Scientist: How does a binder grip a surface of strand and helix where hydrophobic side chains lie among charges and amides? That is the problem at this site on TsaB, the dimerization subunit of the tRNA threonylcarbamoyltransferase complex, from the Parcubacteria group.

The target sequence is: MRKNKNSKNKYILYLNASKDKELDVFLISGNKIIDKIIQAGDYKVSEYLLKLIEQILRNNKIKLTDLKAIMTITGPGPFTSLRIAVAAANTLAYGLEIPVVGITNKQGLTNNEKLVKLGLSKLSTAKVGKYISPFYNRPPNITISKK

The starting nanobody is: QVQLVESGGGLVQAGGSLRLSCAVSGRTDFVQYTGWFRQAPGKEREFVATIRAFNGPPLYADSVKGRFTISRDTAKNMVFLQMNSLKIEDTALYYCAVLLGYPGKKPSDAKGYNYWGQGTQVTVSS

This is the structural model for those sequences.
Amino acid sequence: MRKNKNSKNKYILYLNASKDKELDVFLISGNKIIDKIIQAGDYKVSEYLLKLIEQILRNNKIKLTDLKAIMTITGPGPFTSLRIAVAAANTLAYGLEIPVVGITNKQGLTNNEKLVKLGLSKLSTAKVGKYISPFYNRPPNITISKK
Amino acid sequence: QVQLVESGGGLVQAGGSLRLSCAVSGRTDFVQYTGWFRQAPGKEREFVATIRAFNGPPLYADSVKGRFTISRDTAKNMVFLQMNSLKIEDTALYYCAVLLGYPGKKPSDAKGYNYWGQGTQVTVSS
Repeated sequence: MRKNKNSKNKYILYLNASKDKELDVFLISGNKIIDKIIQAGDYKVSEYLLKLIEQILRNNKIKLTDLKAIMTITGPGPFTSLRIAVAAANTLAYGLEIPVVGITNKQGLTNNEKLVKLGLSKLSTAKVGKYISPFYNRPPNITISKK
Repeated sequence: QVQLVESGGGLVQAGGSLRLSCAVSGRTDFVQYTGWFRQAPGKEREFVATIRAFNGPPLYADSVKGRFTISRDTAKNMVFLQMNSLKIEDTALYYCAVLLGYPGKKPSDAKGYNYWGQGTQVTVSS
């Protein structure tokens, strides 16, 4: 994989599961969003996330091996949805031997284009083999000490 | 909520051309396909053409392929159907419709479309 075609990999997969009842999957070439699927409703994120990833790749006639990086929002946002998206991003990055970038949206930006730009700036220093975690905005053990 | 407004229907002679427009408003960020369907009197609604909201090739019914062209203006949230070489059998009420998200249905299947316009009449005379 890495020895043959990494210089030809040019697509970036972007995931955002941080919004309530919304799942965003974008495909990026260079610094441009070239396709997007935005799914809303009462579906299971764990079931639909991989289907949306497969669909956006199929729509563009590209393979997983054509990806050069994965970006995902790490939070703040719905706990379960963020864990699923982060797990999927890490798993894909591991299997494909590509970097994964986490974007923490502390400012509460609603514009995915600005979030993509933040992820692209972090990608320039990203390393294969470094993985990401969901962001939680609460200090650890505070709830436990109050019981 | 998505709202659809069709325009551009009318009376035209066989061999002529019309351009239909569909203005899409509301929560347009969830729209995956905008398509055209048509219904002639006494017949079932049939697929005409559909196009992805962002990227991908359009799809056409065999009966209109080569004569009709669907296109979009993404900045204005508009979809167009250019109808050339019109035939009498193209006479129908033409509906614009949107498919939201990923419901798992074919984009040519009317049952997958979530919101529909009121329709615009196209009448082709000899």

Colleague: The structures and changes in binding are all computed, with nothing measured at the bench. Numbering runs sequentially along each chain and follows no antibody scheme. Each mutant is compared with the template, the best design so far.

Scientist: What does Pro103Gln do in the binder's CDR3?

Colleague: Pro103 has no stable contact with the target. The substitution is predicted to improve binding greatly, and this mutant becomes the template. Gln103 hydrogen-bonds through its backbone to target Gln55, while binder Phe30 loses touch with target Glu22. Removing proline frees a backbone NH and loosens the loop, which may help in this setting.

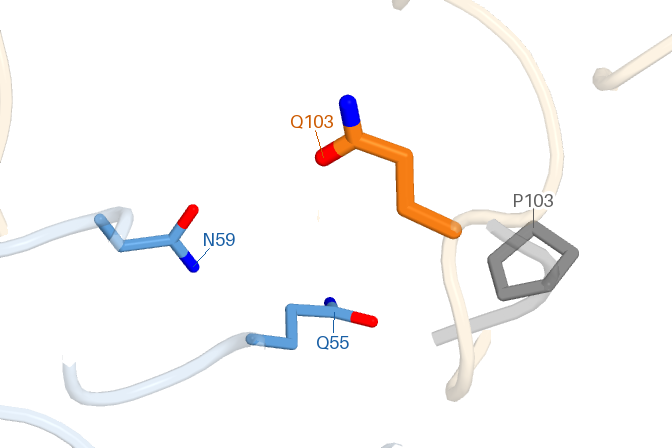
Pro103Gln near target Gln55 and Asn59, with the old binder laid onto the new pose, the old side chain gray, the new one orange and target residues blue. Each close-up shows one of several predicted models, with close polar atoms joined by dashes; the text counts only contacts that most of the models share.

Scientist: And Pro57Ala, in CDR2?

Colleague: Pro57 also lacks a lasting target contact. Alanine is predicted to be very damaging, and the template stays. No reliable bound arrangement emerges. Contacts don't explain this, though proline may hold the loop in shape.

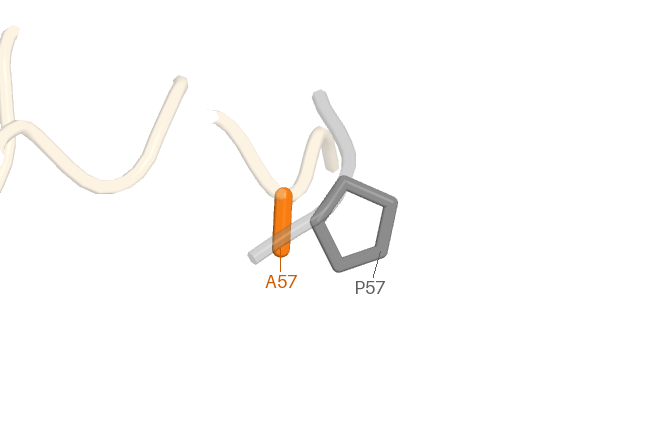
Pro57Ala, with no target residue near enough to draw.

Scientist: What about Asn55Val together with Tyr102Asn?

Colleague: Asn55 hydrogen-bonds to the backbone of target Ile34. Tyr102 bonds through its own backbone to target Gln39 and rests against Tyr48, Lys51 and Leu52 on the target's helix. The modelled interaction gets much weaker, so neither is kept. The binder cannot be placed with confidence, and either substitution could be responsible.

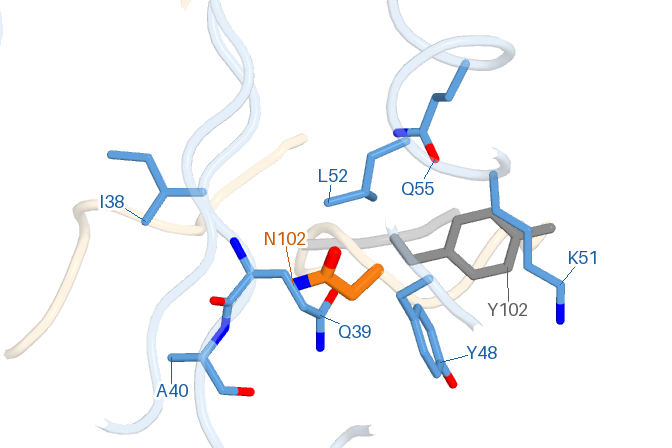
Tyr102Asn laid onto the template's pose, with target Ile38, Gln39, Ala40, Tyr48, Lys51, Leu52 and Gln55.

Scientist: What if CDR2 gains a hydroxyl through Phe54Tyr?

Colleague: Phe54 lies against target Ile34, Asp35 and Lys36. Tyrosine is predicted to be tolerated, with no clear gain, so phenylalanine stays. The new ring still meets Asp35 and Lys36, which may be enough.

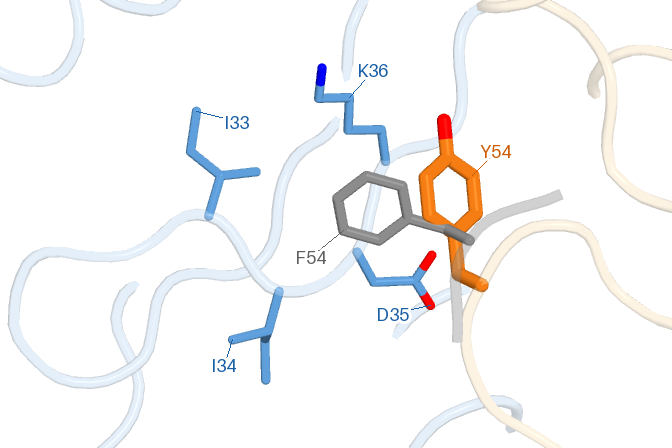
Phe54Tyr beside target Ile33, Ile34, Asp35 and Lys36.

Scientist: How does Tyr102Lys fare?

Colleague: The tyrosine links target Gln39 with Tyr48, Lys51 and Leu52. Lysine is predicted to impair binding severely and is dropped. There is no dependable complex to inspect, but a flexible cation probably substitutes poorly for a broad ring, especially beside target Lys51.

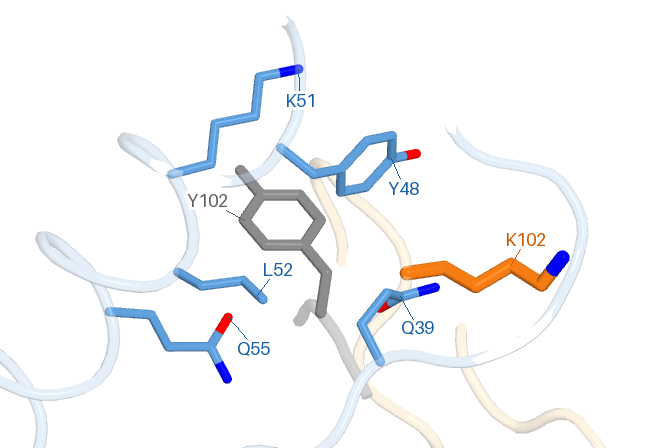
Tyr102Lys laid onto the template's pose, with target Gln39, Tyr48, Lys51, Leu52 and Gln55.

Scientist: And Leu100Val with Lys106Pro, both in CDR3?

Colleague: Neither original residue touches the target consistently. The pair is predicted to be advantageous and joins the template. The new residues make no regular contact either. Branched valine and rigid proline might favor a useful loop shape, but their contributions can't be separated.

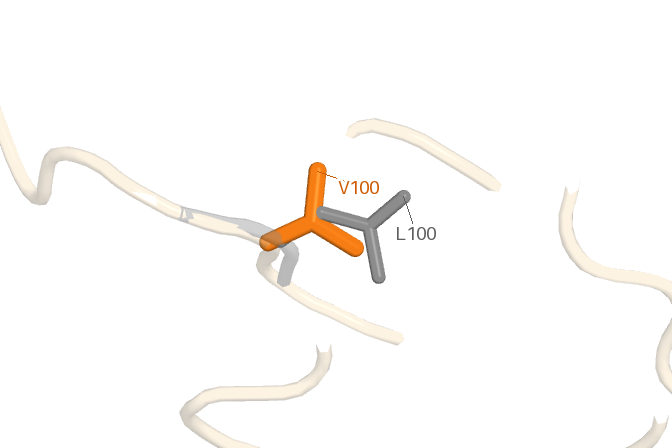
Leu100Val, with no target residue within drawing distance.

Scientist: What comes of Asn55Arg plus Tyr102Val?

Colleague: In this template Asn55 has no settled partner, while Tyr102 retains its backbone bond and helix contacts. The modelled interaction becomes far weaker, and the template stands. Arg55 hydrogen-bonds to target Asn60. Val102 keeps the bond to target Gln39 and touches Tyr48 and Leu52 but misses Lys51, and binder Gly101 loses its bond to target Gln55. Valine may be too short, although arginine could share the blame.

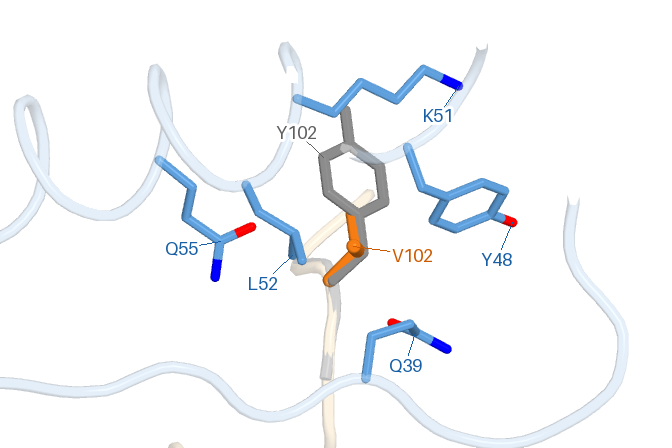
Tyr102Val among target Gln39, Tyr48, Lys51, Leu52 and Gln55.

Scientist: What about the neighboring substitution Gly101Ser?

Colleague: Gly101 makes that backbone hydrogen bond to target Gln55. Serine is predicted to be highly damaging, so glycine remains. The mutant finds no convincing placement. Perhaps there is no room for a side chain, or the loop needs backbone angles that favor glycine.

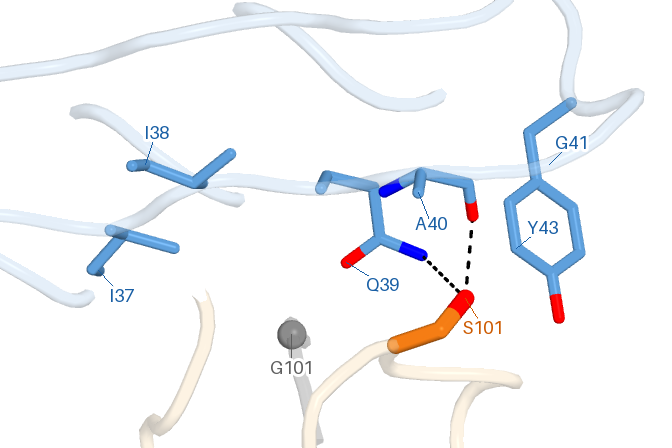
Gly101Ser with target Ile37, Ile38, Gln39, Ala40, Gly41 and Tyr43.

Scientist: Arg27Lys and Arg52Lys both preserve charge. How do they do together?

Colleague: Arg27, in CDR1, forms a salt bridge with target Glu22. Arg52, in CDR2, forms one with target Asp35 and touches Asn59. The pair is predicted to impair binding greatly and is set aside. Lys52 preserves both contacts, whereas Lys27 holds none. That points toward the lost Glu22 bridge, without isolating it.

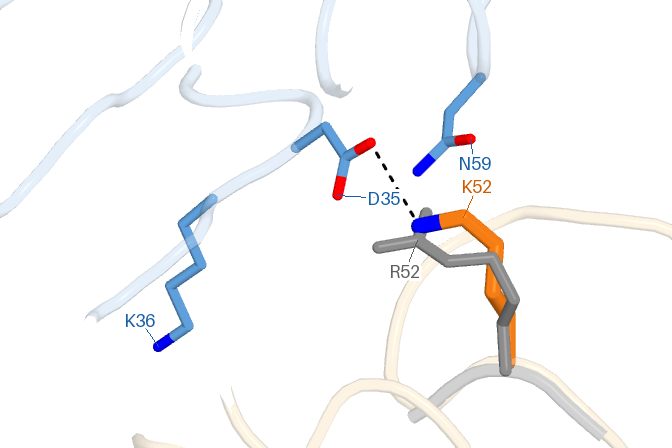
Arg52Lys near target Asp35, Lys36 and Asn59.

Scientist: And Phe30Leu, in CDR1?

Colleague: Phe30 sits against target Ile38 and Ala40. The modelled interaction gets stronger, making this mutant the template. Leucine touches the same two residues, so a smaller aliphatic group may simply fit this hydrophobic patch better.

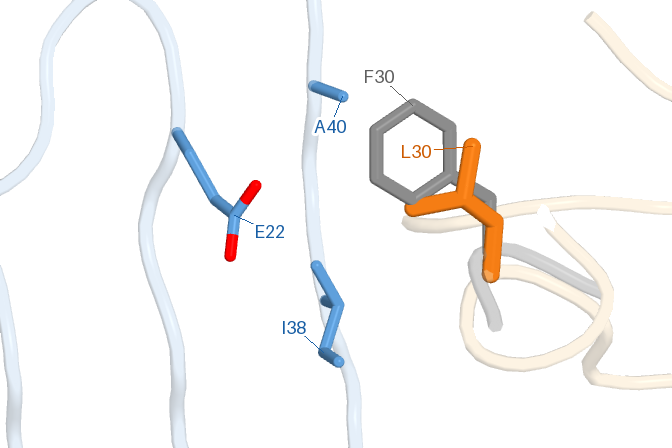
Phe30Leu beside target Glu22, Ile38 and Ala40.

Scientist: What does Gly104Ser do in CDR3?

Colleague: Gly104 has no persistent target contact. Predicted binding is essentially unchanged, and the template keeps glycine. Serine gains no partner, and this part of the loop seems to have room for it.

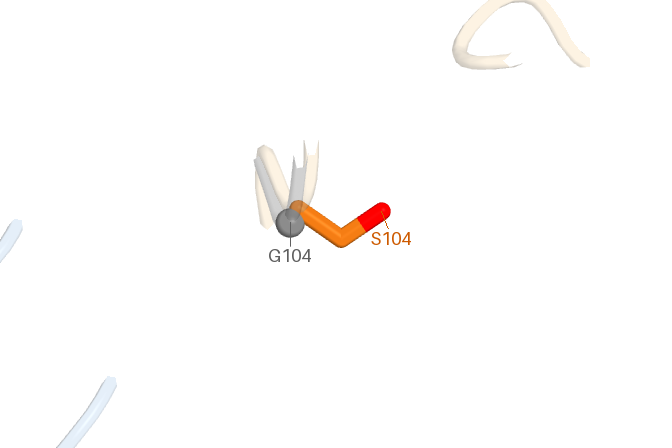
Gly104Ser, with no target residue close enough to show.

Scientist: How about Leu30Asn with Tyr102Leu?

Colleague: Leu30 covers target Ile38 and Ala40, and Tyr102 spans target Gln39 and the helix. This mutant is predicted to be damaging and isn't adopted. Asn30 touches only Ile38. Leu102 keeps tyrosine's contacts and adds target Gln55. Binder Asn55 regains its bond to target Ile34, but binder Gly101 loses its bond to Gln55. A polar group on the hydrophobic patch, a shifted CDR3, or both could be at fault.

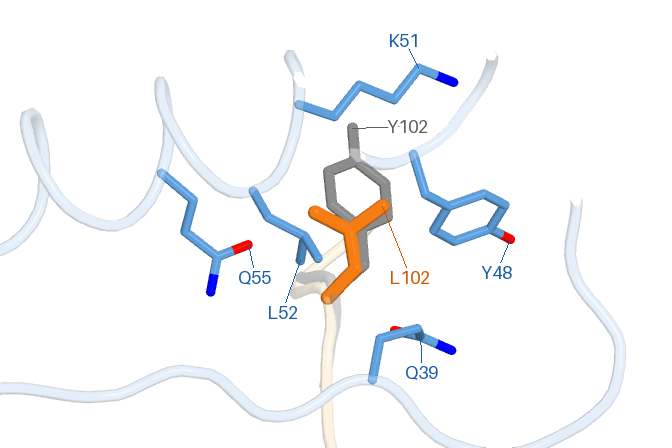
Tyr102Leu among target Gln39, Tyr48, Lys51, Leu52 and Gln55.

Scientist: And Arg27Lys combined with Tyr102Gly?

Colleague: Arg27 pairs with target Glu22, while Tyr102 meets target Gln39 and the helix. The modelled interaction weakens sharply, leaving the template as it is. No trustworthy pose results. Removing the ring and altering the salt bridge could both contribute.

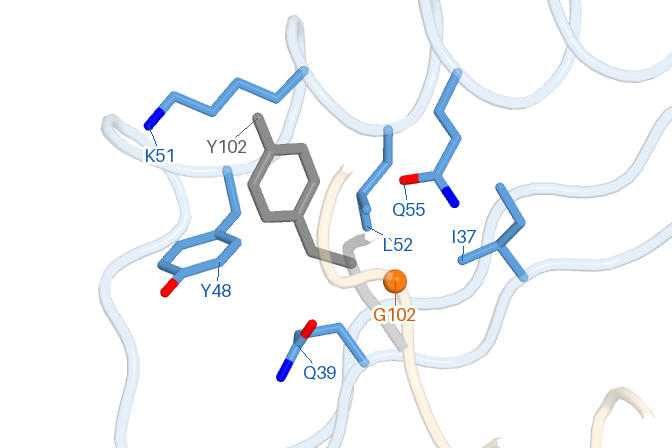
Tyr102Gly laid onto the template's pose, with target Ile37, Gln39, Tyr48, Lys51, Leu52 and Gln55.

Scientist: What happens with Gln103Pro, which restores the starting residue?

Colleague: Gln103 has its backbone bond to target Gln55. The reversal is predicted to be tolerated, with little change, and glutamine stays. Binder Pro103 and Tyr102 now lean on Gln55, while the bonds from positions 101 and 103 disappear. Packing may compensate for them, so glutamine's earlier advantage appears to depend on the surrounding sequence.

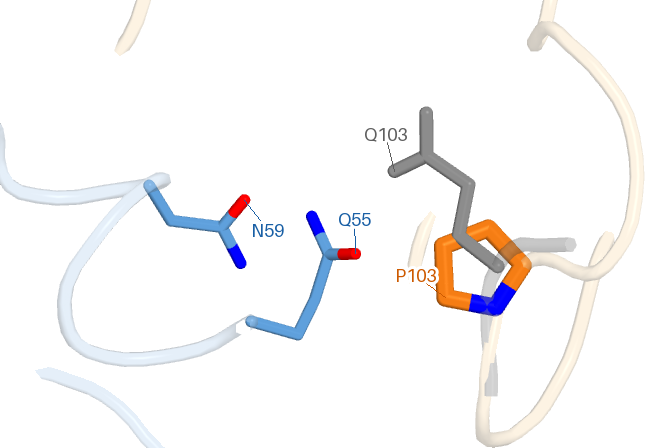
Gln103Pro near target Gln55 and Asn59.

Scientist: What about Gly101Leu with Tyr102Asn?

Colleague: Gly101 bonds to target Gln55, and Tyr102 bonds to target Gln39 while covering the helix. The pair is predicted to be strongly damaging and is not retained. Leu101 meets Gln39, but Asn102 only grazes target Gln39, Tyr48 and Gln55. Binder Gln32 and Gln103 also lose their hydrogen bonds to target Lys36 and Gln55, respectively. Added bulk and a missing ring plausibly unseat the loop.

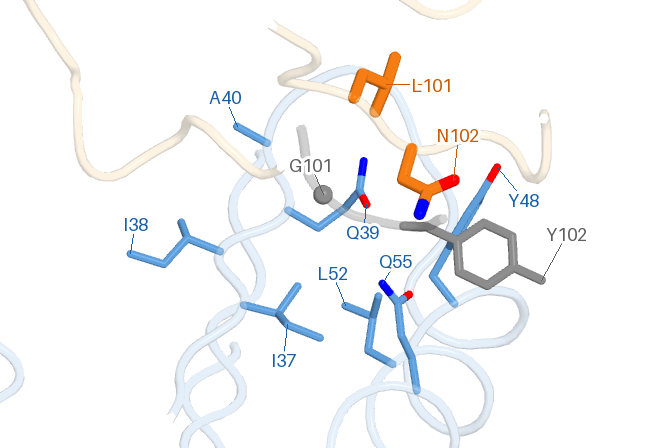
Gly101Leu and Tyr102Asn with target Ile37, Ile38, Gln39, Ala40, Tyr48, Leu52 and Gln55.

Scientist: Which design comes out best overall?

Colleague: The one carrying Phe30Leu, Leu100Val, Pro103Gln and Lys106Pro. Its interface is confidently modelled, and its predicted binding is far better than at the start.

Its sequence is: QVQLVESGGGLVQAGGSLRLSCAVSGRTDLVQYTGWFRQAPGKEREFVATIRAFNGPPLYADSVKGRFTISRDTAKNMVFLQMNSLKIEDTALYYCAVLVGYQGKPPSDAKGYNYWGQGTQVTVSS

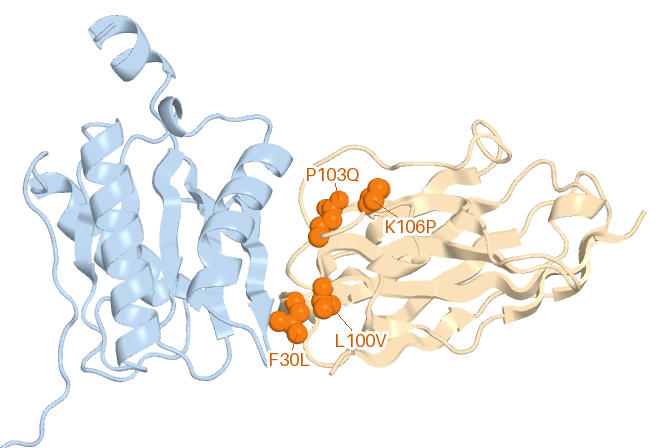
The whole final complex, with the target pale blue, the binder pale orange and side chains that differ from the start as orange spheres.

Scientist: So what does this target want from a binder?

Colleague: Along the target's strands, the predictions favor arginines at binder positions 27 and 52, facing Glu22 and Asp35, and leucine at 30, over Ile38 and Ala40. Either phenylalanine or tyrosine serves at 54, against target Asp35 and Lys36. Binder Gln32 and Asn55 add hydrogen bonds to the target's Lys36 backbone and Asn60.

In CDR3 they favor Tyr102, with its ring on target Tyr48, Lys51 and Leu52 and its backbone bonded to Gln39. Binder Gly101 and Gln103 offer backbone bonds to target Gln55, though proline is tolerated at 103 in the best design. Away from the contacts, they favor keeping binder Pro57 and the Val100 and Pro106 pair.

They argue against a side chain at 101 or lysine at 102. Smaller residues at 102, a polar residue at 30 and lysine at 27 also look unfavorable, though that evidence comes only from paired substitutions.